# Binder replacements against the phage gp6-like head-tail connector protein

The target is the phage gp6-like head-tail connector protein from Erythrobacteraceae.

Target sequence: MPPDLSGQPLGELKQWLAISTTGEDALLIRLLDTAWQVCLQFTGLSATGWSDLDEALRHGIVRFAAHQYRERDADGGHLPTSIAALWRPYRMVRL

Starting binder: SNIFKKDVIKSIKKTIKFVKKNEKRLSKILSKKEIKIVLAILALELIDEEAMEKFLKENPRARRVYKKYMKFSFENADDIDKLN

Backbone model:
Amino acid sequence: MPPDLSGQPLGELKQWLAISTTGEDALLIRLLDTAWQVCLQFTGLSATGWSDLDEALRHGIVRFAAHQYRERDADGGHLPTSIAALWRPYRMVRL
Amino acid sequence: SNIFKKDVIKSIKKTIKFVKKNEKRLSKILSKKEIKIVLAILALELIDEEAMEKFLKENPRARRVYKKYMKFSFENADDIDKLN
Repeated sequence: MPPDLSGQPLGELKQWLAISTTGEDALLIRLLDTAWQVCLQFTGLSATGWSDLDEALRHGIVRFAAHQYRERDADGGHLPTSIAALWRPYRMVRL
Repeated sequence: SNIFKKDVIKSIKKTIKFVKKNEKRLSKILSKKEIKIVLAILALELIDEEAMEKFLKENPRARRVYKKYMKFSFENADDIDKLN
């Protein structure tokens, strides 16, 4: 069941990108959804909602969506190392 | 899992470089011995992720040290990206 990304996650991404309009909301939500799926695939976690994720995971999702937004005309297949650093600890049993 | 292998390895290597370059900042929250423990944990992660997980499960003091490091890493995530 996908989380509701149109509320707080969208707001956080728009603030990170300094976007004040709504014209790209659908694109931004799609980027967040992709980032959410990549995060779960990378970590192996099962999560049902945005609030279920630790702050480092949420921040990484917002950052990755922002990265994809800025790099959408370039080769964006790589996971940035800072985002991997946020998510790597969650690939194993939680500490 | 395996589709991220190169990304994980690159991230670990940059994290190790970051820790070595920022020992002064880290020394505000971790002792010199604890910084060596973080570097040992990261080296283990680079070699064998499952062995690192087992080590942390069996060693509560190392796990506590690593959690302090995780908080520092989160606060400095942008600086990790800036490393060469």

All structures and binding changes here come from computational predictions, not measurements.

## Step 1

Would you expect p.Asp78Gly/p.Ile80Val to help the starting binder engage the target?

Result: No, it is predicted to hinder engagement, so the start remains the incumbent, our best design so far. Binder Asp78, in helix 4, forms a salt bridge with target Arg63, while binder Ile80 only grazes target Ala85. Glycine removes the charge and may loosen the helix, but the variant cannot be placed reliably enough to check.

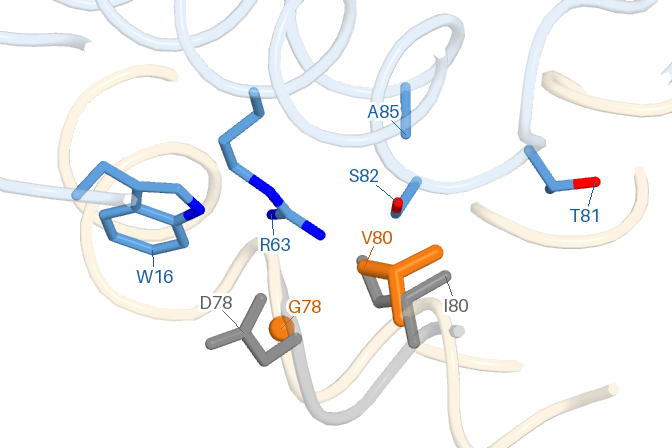
The p.Asp78Gly/p.Ile80Val replacements near target Arg63, Ser82 and Ala85, with old side chains gray, new ones orange and target residues blue. These views use one predicted model apiece and draw its polar contacts as dashes; some don't hold up in repeat predictions, and the text doesn't count them.

## Step 2

How would p.Glu53Val/p.Ala77Ile change the interaction?

Result: It is predicted to strengthen it, and this variant becomes the incumbent. In helix 4, binder Ile77 keeps alanine's contact with target Leu86 and also reaches Ser82, plausibly filling the space better. Binder position 53, in helix 3, still rests against target Met92. The pair comes out ahead even though binder Asp81 loses its hydrogen bond to target Thr81 and its packing against Ser82.

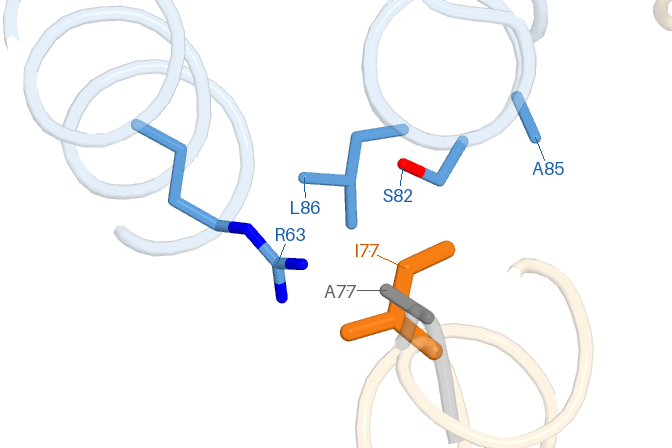
Binder p.Ala77Ile beside target Ser82, Ala85 and Leu86.

## Step 3

Does p.Leu56Tyr/p.Phe74Val cost us anything in binding?

Result: Yes, a large loss is predicted, and the incumbent stays. Binder Phe74, in helix 4, nestles among target Glu55, Ala56, His59 and Leu86, whereas binder Leu56 only brushes target Met92. The variant has no dependable pose, but valine is probably too small to stand in for the ring.

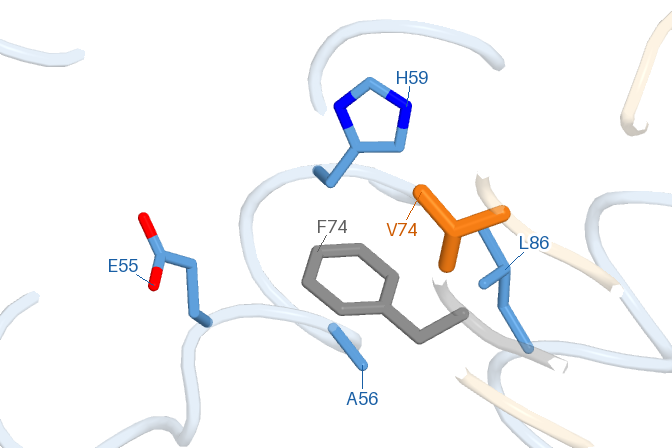
Binder p.Phe74Val among target Glu55, Ala56, His59 and Leu86.

## Step 4

Is p.Phe74Leu/p.Ile77Ser worth synthesizing for tighter binding?

Result: No, it is expected to bind far worse, so we keep the incumbent. Binder Phe74 and Ile77 both lean on target Leu86. Shrinking one and making the other small and polar likely erodes this hydrophobic patch, though the variant's placement is uncertain.

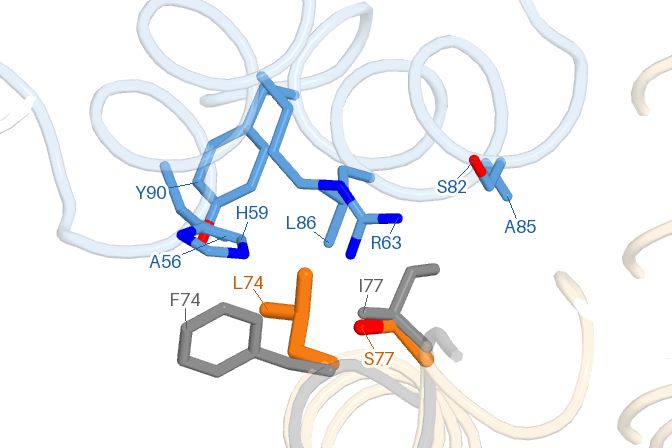
The p.Phe74Leu/p.Ile77Ser variant laid onto the incumbent's pose, near target His59, Ser82 and Leu86.

## Step 5

Which word describes the binding consequence of p.Tyr69Phe/p.Phe74Leu/p.Asp78Glu?

Result: Decline, as modelled, and the incumbent stands. Binder Leu74 keeps the ring's partners, and position 69 has no consistent target contact before or after. Binder Glu78 only skims target Trp16 and Arg63, losing aspartate's salt bridge. This suggests that length matters alongside charge, although the smaller Leu74 may contribute.

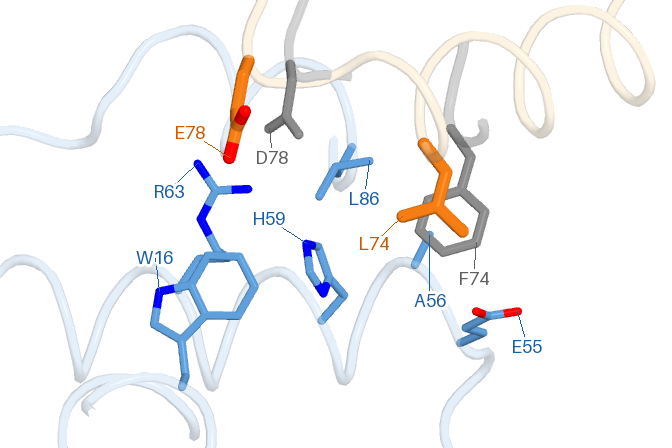
Binder p.Phe74Leu/p.Asp78Glu with target Trp16, His59, Arg63 and Leu86.

## Step 6

Would you expect p.Val8Ile/p.Val53Asp to help the binder engage the target?

Result: Yes, it is predicted to help, and both replacements enter the incumbent. In helix 1, binder Val8 lies against target Phe42 and Arg88. Isoleucine, one carbon larger, keeps both and reaches Arg91 too. Binder Asp53 retains the contact with target Met92. Fuller packing at position 8 is a plausible cause, but neither replacement is tested alone.

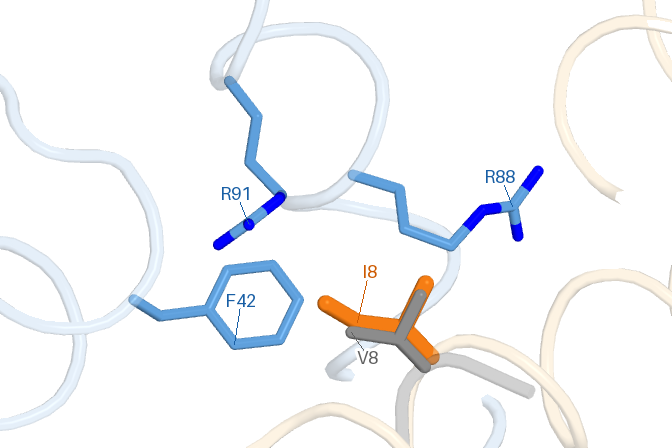
Binder p.Val8Ile beside target Phe42, Arg88 and Arg91.

## Step 7

How would p.Phe4Val/p.Met52Ile change the interaction?

Result: It would weaken it greatly in the prediction, so neither is kept. Binder Phe4, in a loop before helix 1, spans target Val38, Gln41 and Phe42, while valine reaches only Phe42. Binder Asp7 also leaves target Leu79. Binder position 52 still meets target Met92, now joined by binder Leu56, so lost coverage at position 4 seems the likelier cause.

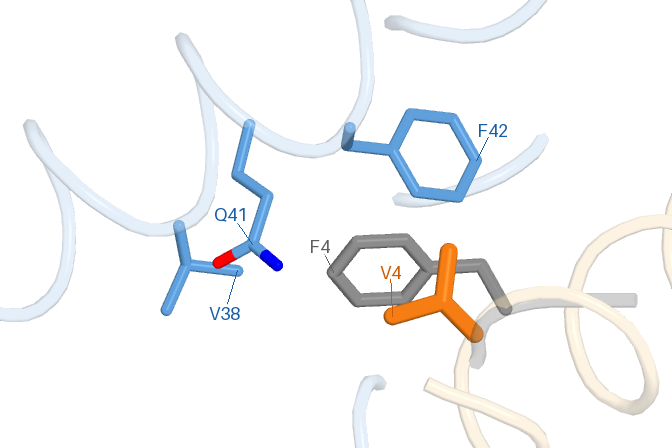
Binder p.Phe4Val facing target Val38, Gln41 and Phe42.

## Step 8

Does p.Asp53Lys/p.Phe74Ala cost us anything in binding?

Result: Yes, predicted binding drops, and the incumbent is unchanged. Binder Lys53 still contacts target Met92 despite the reversed charge. Binder Ala74 gives up target Glu55, Ala56 and His59 and scarcely reaches Leu86, probably leaving the ring's space unfilled.

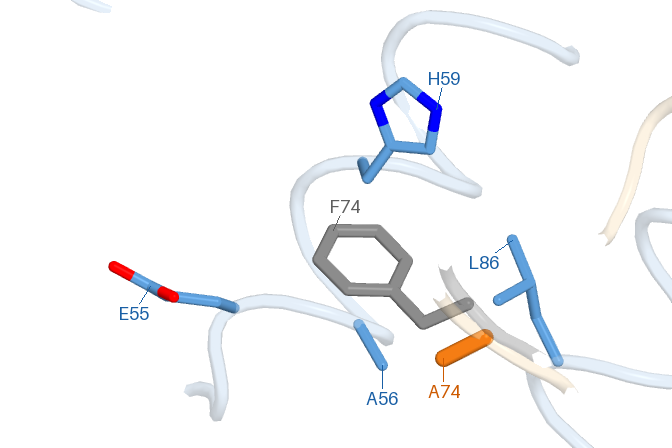
Binder p.Phe74Ala among target Glu55, Ala56, His59 and Leu86.

## Step 9

Is p.Phe4Arg/p.Glu49Leu/p.Tyr66Ala worth making if the goal is tighter binding?

Result: No, computed binding is far worse, and the incumbent stays. The pose shifts, with binder Arg4 meeting target His78 instead of the largely nonpolar patch around Phe42. Binder Leu49, in helix 3, touches target Arg91 but cannot form glutamate's salt bridge. Binder position 66 trades target Pro89 for Met92. Any of these changes could contribute.

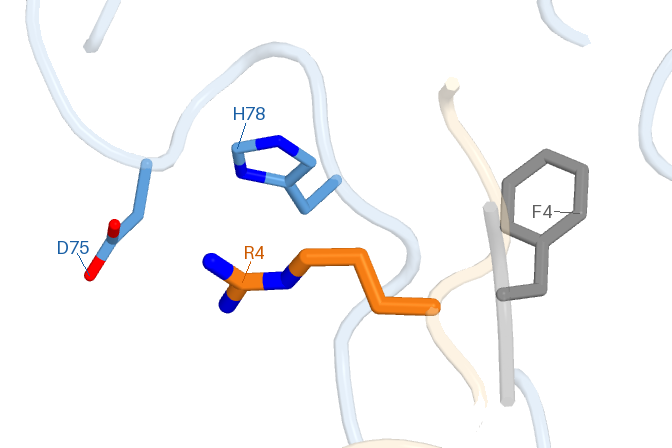
Binder p.Phe4Arg near target Asp75 and His78, with the old binder laid onto the new pose.

## Step 10

What does p.Asp7Leu/p.Met52Phe do to binding?

Result: Decline, predicted to be steep, so both are dropped. Binder Asp7, in helix 1, hydrogen-bonds to target His78 and the backbone of Leu79. Leucine's side chain cannot, and simply rests against target Gly77 and His78. Binder position 52 exchanges target Met92 for a glancing touch on Arg91. The binder shifts, perhaps for want of these anchors, and its Phe4 loses target Phe42.

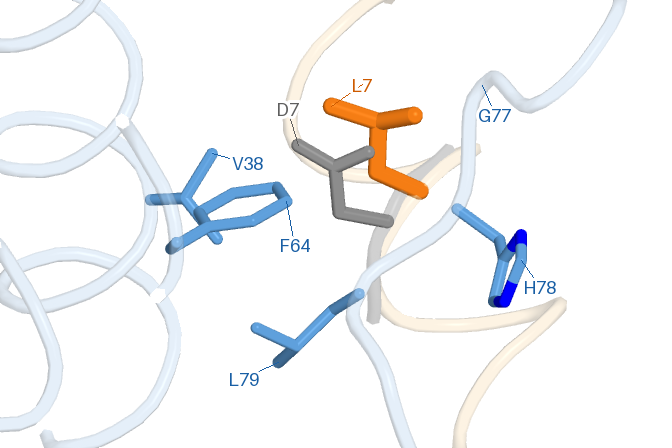
Binder p.Asp7Leu near target Gly77, His78 and Leu79, with the old binder laid onto the new pose.

## Step 11

Would you expect p.Glu45Asp/p.Glu49Tyr/p.Asp53Phe to help engagement?

Result: No, it is expected to hinder it, and the incumbent holds. In helix 2, binder Asp45 keeps the salt bridge to target Arg88 and adds one to Arg91. Binder Phe53 contacts target Leu95 as well as Met92. Binder Tyr49 lies against target Arg91 and Met92 but forfeits glutamate's salt bridge, a loss that may outweigh the added contacts.

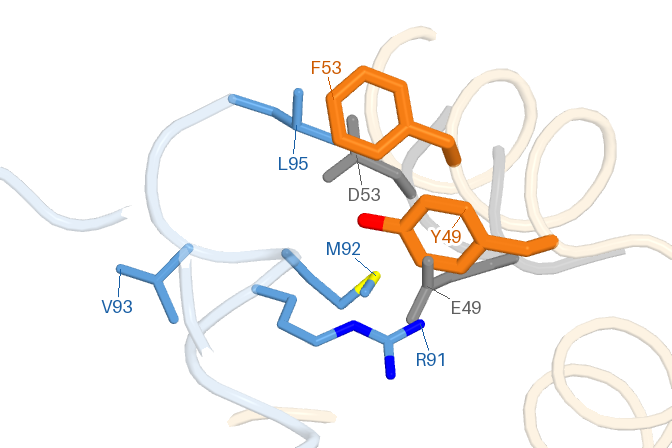
Binder p.Glu49Tyr/p.Asp53Phe beside target Arg91, Met92 and Leu95.

## Step 12

How would p.Asp7Trp/p.Met70Ala change the interaction?

Result: It is predicted to weaken it sharply, leaving the incumbent in place. Binder Trp7 spreads over target Thr34, Val38, Phe64, Gly77 and His78 without aspartate's hydrogen bonds. The pose moves, possibly to fit this bulk, and binder Phe4 leaves target Gln41 and Phe42. In helix 4, binder Ala70 keeps target Pro89 but loses Tyr90.

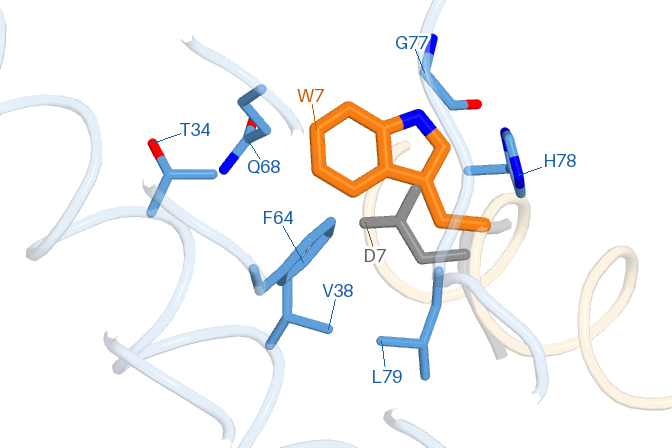
Binder p.Asp7Trp near target Thr34, Val38, Phe64 and His78, with the old binder laid onto the new pose.

## Step 13

Does p.Asp7Leu/p.Ile8Leu/p.Lys14Arg cost us any binding?

Result: Yes, modelled binding falls heavily, and none is carried forward. Binder Leu7 again lacks aspartate's hydrogen bonds. Binder Leu8 keeps target Phe42 but loses Arg88 and Arg91, and binder position 14 moves from target Thr81 to His78. The pose shifts as in steps 10 and 12, making the shared loss of binder Asp7 a suspect.

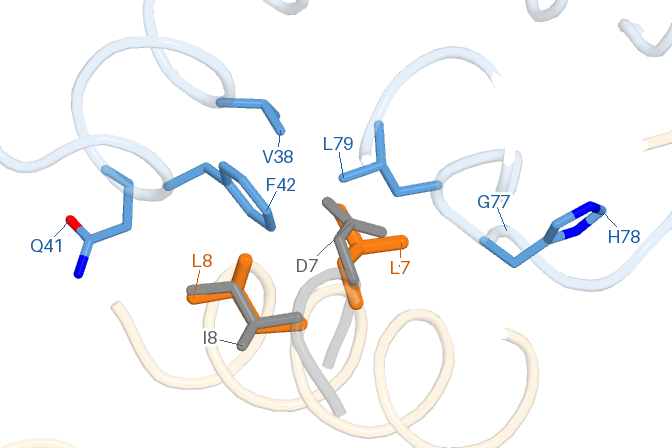
Binder p.Asp7Leu/p.Ile8Leu near target Phe42, Gly77 and His78, with the old binder laid onto the new pose.

## Step 14

Is p.Phe4Tyr/p.Ile80Thr worth synthesizing for tighter binding?

Result: No, it is predicted to bind much worse, so the incumbent remains. Tyrosine's hydroxyl may fit poorly where binder Phe4 meets target Val38, Gln41 and Phe42. Binder Ile80 only grazes target Thr81 and Ala85, though threonine could unsettle its helix. Without a reliable pose, contacts cannot settle the cause.

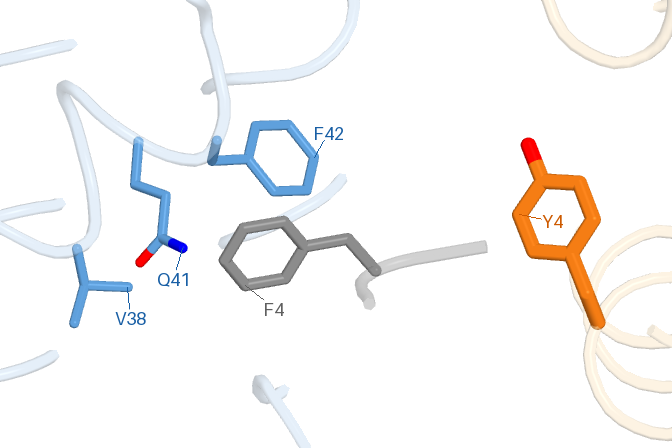
Binder p.Phe4Tyr laid onto the incumbent's pose, facing target Val38, Gln41 and Phe42.

## Step 15

Which word sums up the effect of p.Asp7His/p.Thr15Tyr on binding?

Result: Decline, and a large one by prediction, so neither is retained. Binder Asp7 hydrogen-bonds to target His78 and Leu79, and binder Thr15 to target Arg88. Bulkier rings may disrupt these polar contacts along helix 1, but the variant's own contacts cannot be read with confidence.

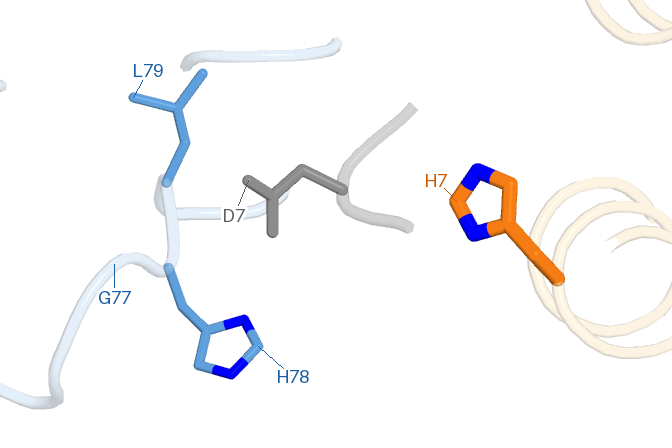
Binder p.Asp7His laid onto the incumbent's pose, near target Gly77, His78 and Leu79.

## Step 16

Would you expect p.Phe4Ile/p.Asp53Phe to help the binder engage?

Result: No, computed engagement is weaker, and we keep the incumbent. Like valine, binder Ile4 holds target Phe42 but misses Val38 and Gln41. Binder Phe53 adds target Pro89, Arg91 and Leu95 to its Met92 contact, yet this apparently does not make up for the missing ring at position 4.

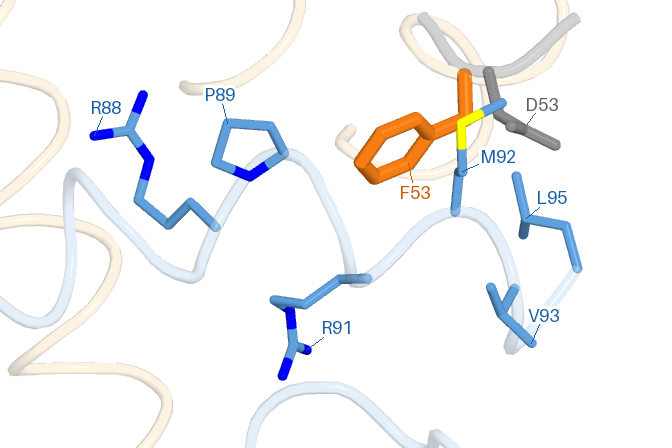
Binder p.Asp53Phe beside target Pro89, Arg91, Met92 and Leu95.

## Step 17

How would p.Thr15Asp/p.Asp53Glu/p.Met70His change the interaction?

Result: It is predicted to strengthen it, and all three join the incumbent. Binder Asp15 turns threonine's hydrogen bond with target Arg88 into a salt bridge. Binder His70 preserves the packing against target Pro89 and Tyr90 and adds a hydrogen bond to the Leu86 backbone, while binder Glu53 stays on target Met92.

Elsewhere, binder Tyr66 gains a hydrogen bond to target Arg88, binder Ser11 loses those to the backbone of target Thr81 and Ala85, and binder Asp7 no longer lies against target Leu79. The new polar pairings may explain the gain, but their shares cannot be separated.

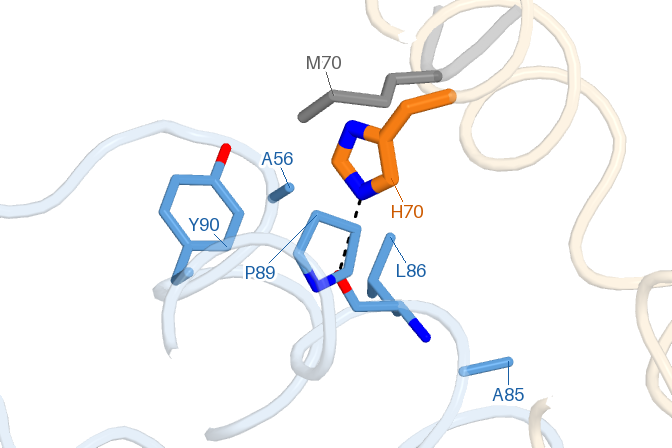
Binder p.Met70His beside target Leu86, Pro89 and Tyr90.

## The best design

The step 17 incumbent is the best overall and is predicted to bind far better than the start. It carries p.Val8Ile/p.Thr15Asp/p.Met70His/p.Ala77Ile, with position 53 back at glutamate.

Final binder: SNIFKKDIIKSIKKDIKFVKKNEKRLSKILSKKEIKIVLAILALELIDEEAMEKFLKENPRARRVYKKYHKFSFENIDDIDKLN

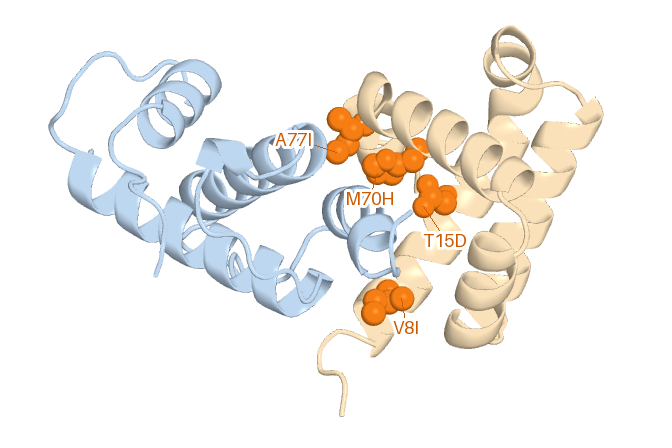
The whole final complex, with the target pale blue, the binder pale orange and side chains that differ from the start as orange spheres.

## What this target wants from a binder

Every step combines replacements, so preferences at single positions are inferences.

The predictions favor phenylalanine at binder position 4, covering target Val38, Gln41 and Phe42, and at binder position 74, among target Glu55, Ala56, His59 and Leu86. Isoleucines at binder positions 8 and 77 extend this packing, and histidine at 70 combines packing with a hydrogen bond.

They also favor acids facing the target's arginines: binder Asp15 and Glu45 at target Arg88, binder Glu49 at target Arg91, and binder Asp78 and Asp81 at target Arg63. Binder position 53 looks permissive, since every side chain tried there reaches target Met92.

On the binder, the predictions argue against replacing either phenylalanine, removing the charge at 49, or exchanging Asp78 even for glutamate. They also disfavor hydrophobic or ring-bearing residues in place of Asp7, although it is not among the final design's contacts. Avoid adding bulk merely to touch more of the target, especially at the price of a salt bridge or hydrogen bond.